The site posed a problem of mixed chemistry: a small hydrophobic patch of valine, alanine, isoleucine and leucine, largely on helices, lay among many arginines and several glutamates. A binder had to cover the nonpolar surface while accommodating charges of both signs.

The target was a Toprim domain-containing protein from a Thermoproteota archaeon, possibly a single domain of it: MTRPQLDVEGIRRWAKTLSEESLRGGTLIVVEGRRDIQALVKLGVRARFITVVELAREMRVGGSPAVCGKRYVILTDFDSEGRRIRERLESELGKLGATIVRWPVTGYLRLGLPARVEECSSLEV

The starting binder was a nanobody (VHH): DVQLQASGGGSVQAGGSLRLSCVASQNISDDIPVGWYRQVPGSQRERVALIFLGDTDYAGSVEGRFTISRDNAKNSIYLQMNNLKPEDSAVYYCRALYTEYYWGQGTQVTVSS

Here is the predicted structure of the unmutated complex.
């Protein structure tokens, strides 16, 4: 039985495009923790990162002015908890006038990357 | 470093109730995702309940019977478990996401027929 091969070029293109989205477009990449950042950097993502807790605190303390007009990618884990955290953040950010950039999450799934983002650190890309 | 301590477990007959408590060593606020998990020996931990930004979510097997809540002034999270079934027997853990995930030590819940 053969295993699916990683689409290395697809992953590199995803990482480059996400980097441009963040560094040129100003989009913030929301992650659960520091190990996720390390894993994404290893894949070639160069971006402005913020954690779930940091963003949630900014929303609670600063309300709409803190996030309105800003753009976010919510790249939490793809297990049940990470999905629920992502859904909640997207809902609250939408209410506060922020923009959710969705293609990186869709692309992550289509590329077959690990459900736990930090596990990308074990990939050879 | 964050310490979480779960307590309130014990033995109860089916149909009974228990209330679990989890005390954090650091401030807990609504921006901290907090959950309850349970584990039967030989199995992986499963999520039972989550509370985040004022919203709650439950595993289907406990929906309508379990209630998660928090008291931020006491740095505490609770799990009210009603209409307990033998299948609910497990070690229960609390978990919080600060800058990393932190797990509490477990508390045993045993439900007899």
């Amino acid at each position: 039985m053969t295993r699916p091969q990683l689409d290395v070029e697809g992953i590199r293109r995803w990482a480059k495009t996400l980097s441009e989205e963040s560094l040129r477009g100003g989009t913030l990449i929301v992650v659960e923790g520091r190990r996720d950042i390390q894993a994404l950097v290893k894949l070639g993502v160069r971006a402005r990162f913020i954690t779930v807790v940091e963003l949630a605190r900014e929303m609670r303390v600063g309300g709409s002015p803190a996030v309105c007009g800003k753009r976010y990618v919510i790249l939490t884990d793809f297990d049940s908890e990470g999905r629920r955290i992502r859904e909640r953040l997207e809902s609250e950010l939408g209410k506060l006038g922020a923009t959710i950039v969705r293609w990186p999450v869709t692309g992550y799934l289509r590329l077959g990357l690990p459900a736990r983002v930090e596990e990308c650190s074990s990939l050879e890309v | 470093d964050v310490q979480l301590q779960a307590s309130g477990g014990g033995s109860v007959q089916a149909g009974g109730s228990l209330r679990l408590s989890c005390v954090a060593s650091q401030n807990i606020s609504d921006d901290i995702p907090v959950g309850w998990y349970r584990q039967v020996p030989g199995s992986q931990r499963e999520r039972v309940a989550l509370i985040f930004l004022g919203d709650t979510d439950y595993a289907g097997s406990v929906e309508g019977r379990f209630t998660i809540s928090r008291d931020n002034a006491k740095n505490s999270i609770y799990l009210q478990m009603n209409n307990l079934k033998p299948e609910d027997s497990a070690v229960y853990y609390c978990r919080a996401l600060y800058t990393e995930y932190y797990w509490g030590q477990g508390t045993q819940v045993t439900v007899s027929s």

All structures and binding outcomes here were predicted computationally, and none was measured in an assay. Residues are numbered sequentially along each chain, without an antibody numbering scheme. Each trial was made on, and compared with, the parent, meaning the leading design at that point.

## Trial 1: position 54

Replacing G with T at position 54 in CDR2 lowered predicted affinity sharply. The glycine had only grazed target R88, and the variant could not be placed reliably on the target. So slight a contact does not explain the loss, though a β-branched residue may have strained the loop. The parent was kept.

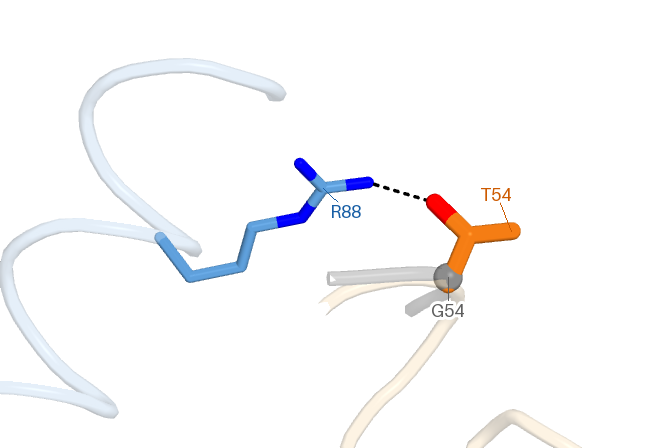
G to T at position 54 near target R88, with the old side chain gray, the new one orange and target residues blue, as in all close-ups. In every panel, a dashed line is a polar contact in that particular model; the text counts only contacts that most of the models share.

## Trial 2: positions 57 and 98

D to S at position 57 in CDR2, with Y to L at position 98 in CDR3, was far inferior by the score. Binder D57 had lain against target R84 in a salt bridge, while Y98 had just brushed target V53. The variant had no dependable binding mode. Serine may have been too short to engage R84, but either replacement could have been responsible, and neither was kept.

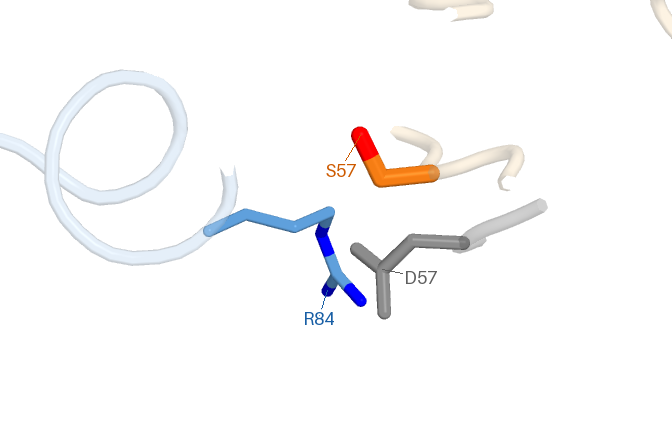
D to S at position 57, shown with target R84.

## Trial 3: position 52

Computed binding fell steeply with F to V at position 52 in CDR2. The phenylalanine had sat at the center of the hydrophobic patch, against target V52, A56, I85, R88 and L89. No trustworthy complex emerged with valine, which is also nonpolar but was probably too small to span those residues. The phenylalanine stayed.

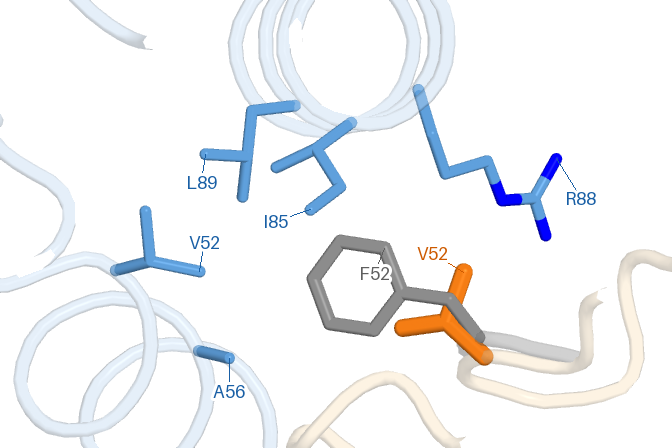
F to V at position 52, with the variant laid onto the parent's pose beside target V52, A56, I85, R88 and L89.

## Trial 4: position 52

F to Y at position 52 was predicted to be severely damaging. Tyrosine preserved the ring that had covered the target's hydrophobic patch, yet the variant's placement was uncertain. The added hydroxyl may have been crowded, or buried without a hydrogen-bond partner. Together with the valine result, this suggested a pocket selective for both size and nonpolar character, and the parent stood.

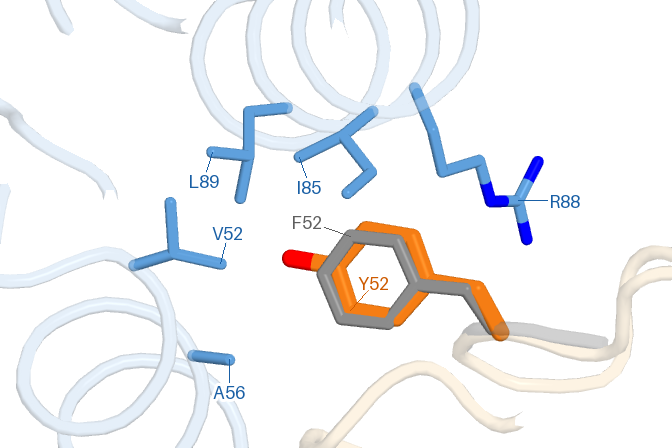
F to Y at position 52, overlaid on the parent's pose with target V52, A56, I85, R88 and L89.

## Trial 5: position 101

Y to K at position 101 in CDR3 raised predicted affinity. The tyrosine had hydrogen-bonded to target E32 and rested against both E32 and E81, whereas the lysine only skimmed target R116 and E118. Elsewhere, binder P33 gained contact with target V52, and binder R95 settled against target E81 as binder L50 left it. A positive charge might have suited the nearby glutamates, but the lysine's contacts did not clearly account for the gain. This variant became the parent.

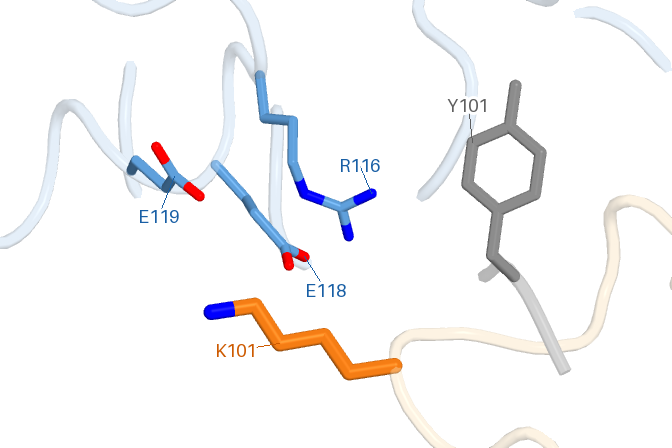
Y to K at position 101, with the old binder laid onto the new pose near target R116, E118 and E119.

## Trial 6: positions 33 and 101

P to F at position 33 in CDR1, together with K to Y at position 101, was superior by the score. The proline had touched target V52 and I85, and the phenylalanine lay against target E81 and I85. The restored tyrosine only lightly met target E32, E81 and I85. Binder L53 gained contact with target A56, while binder R47 and R95 lost their hold on E81, including the R95 salt bridge.

Both replacements were carried forward. The new parent differed from the start only at position 33, so its lead over the start could be assigned to F33, whose ring plausibly covered more of the target helix than proline had.

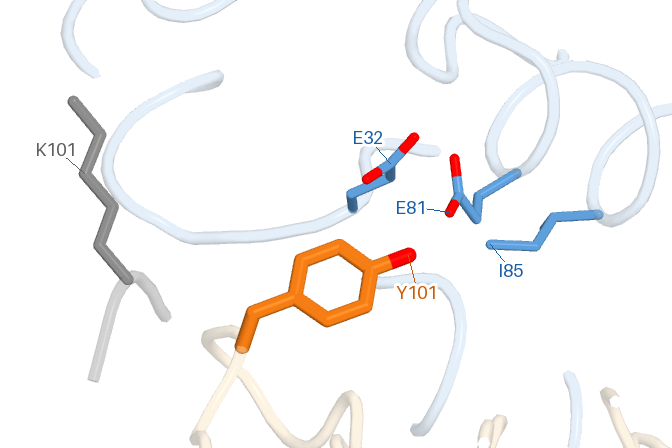
K to Y at position 101, with the old binder laid onto the new pose beside target E32, E81 and I85.

## Trial 7: position 32

I to F at position 32 in CDR1 was predicted to diminish binding greatly. The isoleucine had nestled against target V53, and with phenylalanine the model could not settle on a complex. A rigid aromatic ring may have fitted poorly in a space suited to an aliphatic side chain. I32 was retained.

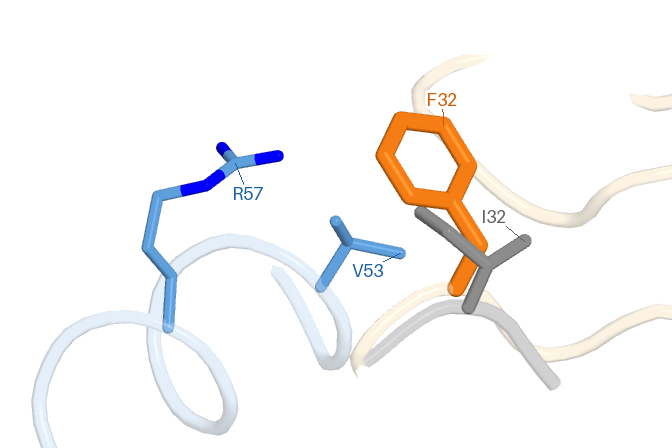
I to F at position 32, shown with target V53 and R57.

## Trial 8: positions 29 and 99

Computed binding went up with S to N at position 29 in CDR1 and T to D at position 99 in CDR3. Asparagine, like the serine before it, made only glancing contact with target R60. The threonine had loosely approached target E32, G33, R34 and V53, while the aspartate formed a salt bridge and a backbone-to-backbone hydrogen bond with R34. Binder E100 also hydrogen-bonded to the backbone of target R35, although it came near the like charge of target E118, and binder D31 lost its salt bridge to target R57.

The new charge pair offered a plausible explanation, but the replacements were not tested separately. Both passed into the next parent.

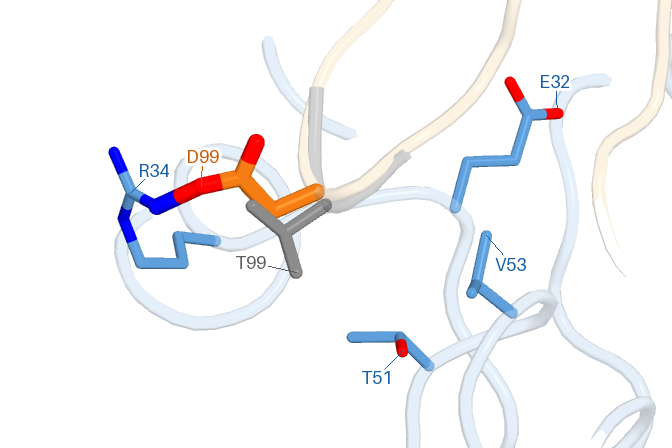
T to D at position 99, shown with target E32, R34, T51 and V53.

## Trial 9: positions 33 and 52

With F to L at position 33 and F to L at position 52, predicted affinity was much lower. Binder L33 held on to target I85 but lost E81. Binder L52 kept target I85 and R88 but no longer reached V52, A56 or L89, and binder L97 lost target E32. New salt bridges, from binder D55 to target R88 and binder R95 to target E81, did not compensate, nor did binder L53 reaching L89. The smaller side chains probably left the patch underfilled, though their separate shares were unknown. The pair was discarded.

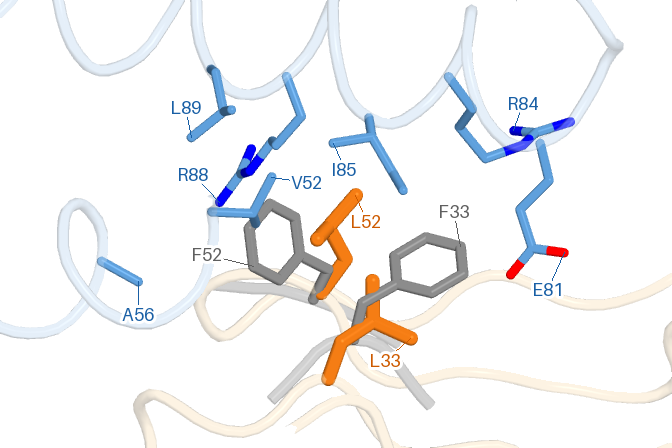
F to L at positions 52 and 33, shown with target V52, A56, E81, R84, I85, R88 and L89.

## Trial 10: positions 55 and 95

D to E at position 55 in CDR2, combined with R to N at position 95 in CDR3, proved far inferior by the score. D55 had leaned on target R88, and R95 had been in marginal contact with target E81. The variant yielded no credible binding geometry. One replacement lengthened an acid and the other removed a positive charge near a glutamate, but the cause remained unresolved. Neither was adopted.

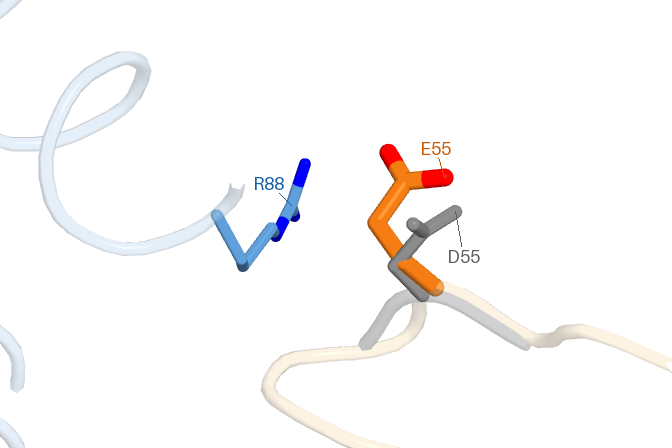
D to E at position 55, with the variant superimposed on the parent's pose next to target R88.

## Trial 11: position 32

Computed binding dropped a long way with I to W at position 32. Where isoleucine had fitted against target V53, tryptophan only grazed V53 and R57. Contacts gained elsewhere, from binder N29, R95 and Y101 to target R60, E81 and E32 respectively, did not rescue it. As with phenylalanine, the likely difficulty was aromatic bulk, and the parent was unchanged.

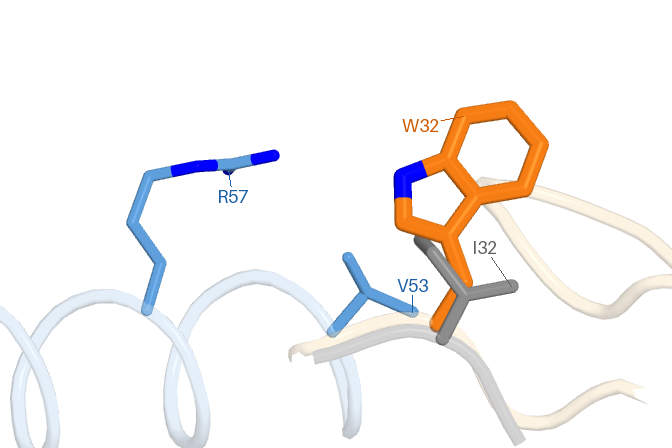
I to W at position 32, shown with target V53 and R57.

## Trial 12: positions 31 and 97

D to E at position 31 in CDR1 and L to N at position 97 in CDR3 were together predicted to be highly damaging. The glutamate kept the aspartate's contacts with target A56, R57 and R60 and added a salt bridge to R57. The asparagine exchanged leucine's packing against target E32 and V52 for a hydrogen bond to the E32 backbone. Binder R95 and Y101 also gained polar contacts with target E81 and E32. Lost nonpolar packing may have outweighed these additions, although neither replacement was isolated. Both were dropped.

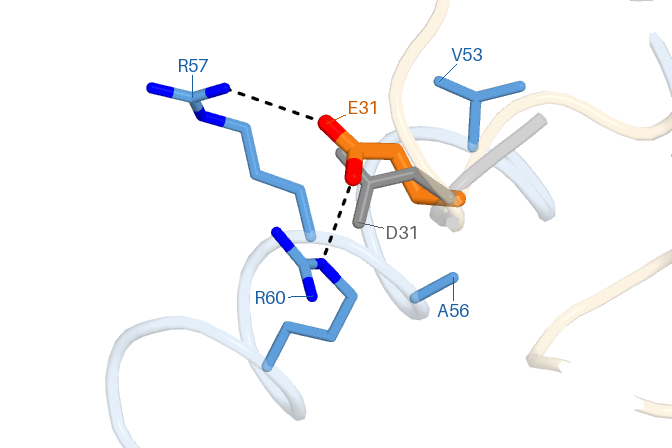
D to E at position 31, shown with target V53, A56, R57 and R60.

## Trial 13: position 57

D to H at position 57 was predicted to boost binding. Histidine stayed against target R84, with a hydrogen bond in place of the salt bridge. Binder D31 regained its salt bridge to target R57, and framework residue R47 of the binder hydrogen-bonded to target S80. A negative charge was evidently dispensable here, perhaps because an imidazole ring can both lie along an arginine and accept its hydrogen bond. H57 joined the parent.

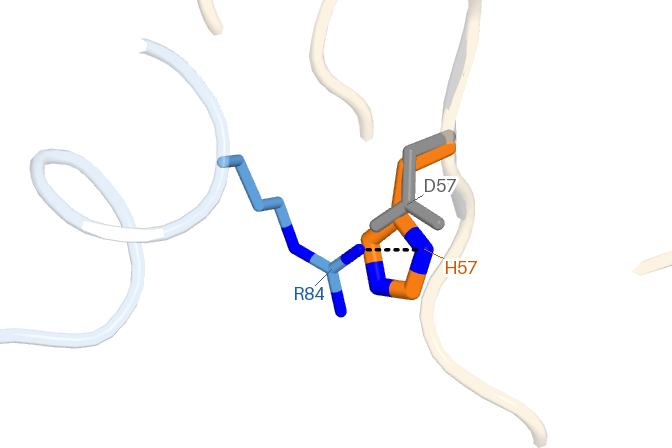
D to H at position 57, shown with target R84.

## Trial 14: positions 98 and 100

Predicted affinity was far lower after Y to K at position 98 and E to L at position 100, both in CDR3. Y98 had made faint contact with target E32 and V53, and E100 had rested on target R35, close to the like-charged E118. No reliable complex was obtained. Making the loop more positive beside target R34 and R35 may have been unfavorable, or the tyrosine may have supported the loop's shape. The parent remained in place.

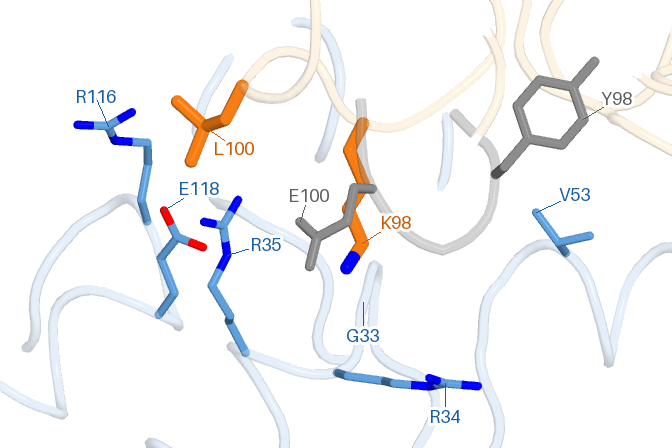
E to L at position 100 and Y to K at position 98, laid onto the parent's pose with target G33, R34, R35, V53, R116 and E118.

## Trial 15: positions 32 and 54

I to L at position 32, with G to R at position 54, was predicted to be tolerated, leaving binding about level. Leucine preserved the contact with target V53, consistent with a preference for a medium-sized aliphatic residue. Arginine gave up glycine's slight touch on target R88 and found no lasting partner. Binder D31 lost its salt bridge to target R57, and binder L53 lost target A56. Glycine therefore seemed not to be essential, and the earlier difficulty may have been specific to threonine's branching. With no clear gain, the parent was kept.

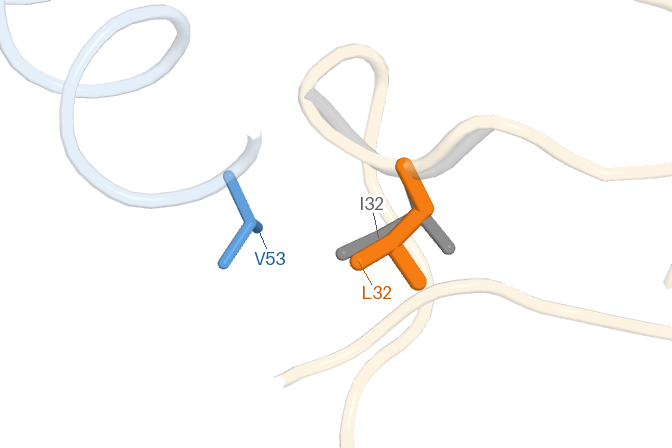
I to L at position 32, shown with target V53.

## Trial 16: position 33

On its own, F to L at position 33 was predicted to diminish binding substantially. Leucine kept target I85 but lost E81, and binder L97 lost target E32 while binder Y101 gained packing and a hydrogen bond there. This replacement thus sufficed for a large loss even with binder F52 intact, probably because leucine covered less surface than the ring. It was not carried forward.

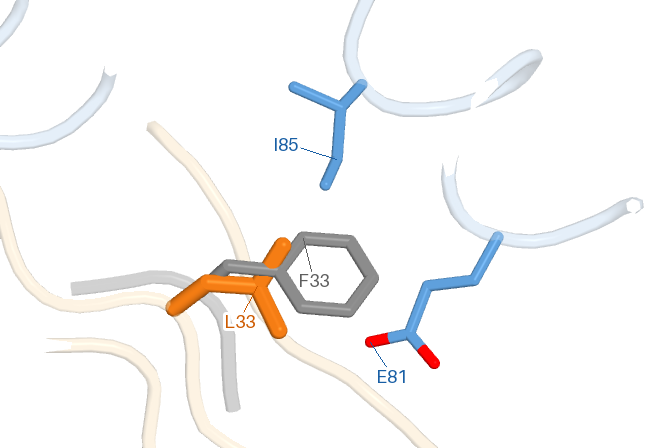
F to L at position 33, shown with target E81 and I85.

## The resulting design

The best design overall came from trial 13. It carried S to N at position 29, P to F at position 33, D to H at position 57 and T to D at position 99. It was far superior to the start by the score, and its interface was predicted with confidence.

Its sequence was: DVQLQASGGGSVQAGGSLRLSCVASQNINDDIFVGWYRQVPGSQRERVALIFLGDTHYAGSVEGRFTISRDNAKNSIYLQMNNLKPEDSAVYYCRALYDEYYWGQGTQVTVSS

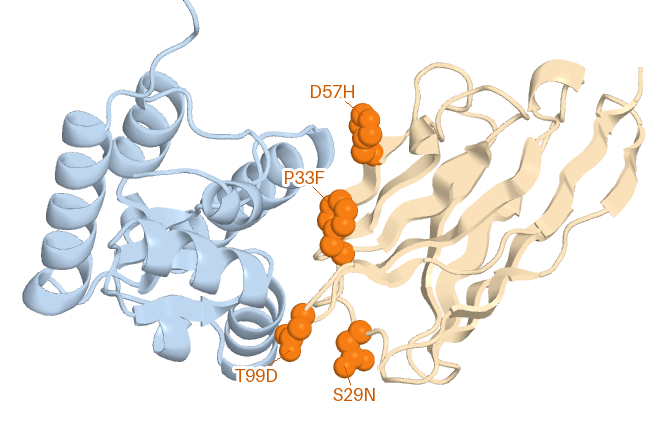
The whole final complex, with the target pale blue, the binder pale orange and side chains that differ from the start as orange spheres.

## What the predictions favored

The predictions favored a closely fitted nonpolar center. Binder position 52 called for phenylalanine over target V52, A56, I85, R88 and L89, and position 33 for another against target E81 and I85. Position 32 suited isoleucine or leucine beside target V53. Binder L53, with its backbone hydrogen bond to target R88, and L97, against target E32 and V52, extended this surface, though neither was tested alone.

Around that center, the favored design met target arginines with acidic or polar side chains: D31 at R57 and R60, D55 at R88, D99 at R34, E100 at R35 and N29 at R60. Of the residues facing arginines, only H57 was shown individually to be advantageous in the predictions, outdoing aspartate at target R84. Framework residues Y37 and R47 added hydrogen bonds to target E81 and S80.

The predictions argued against valine or tyrosine at binder position 52, leucine at 33, aromatics at 32 and threonine at 54. They also warned against trading nonpolar packing for extra salt bridges or hydrogen bonds, since several variants gained such bonds while their computed binding fell steeply.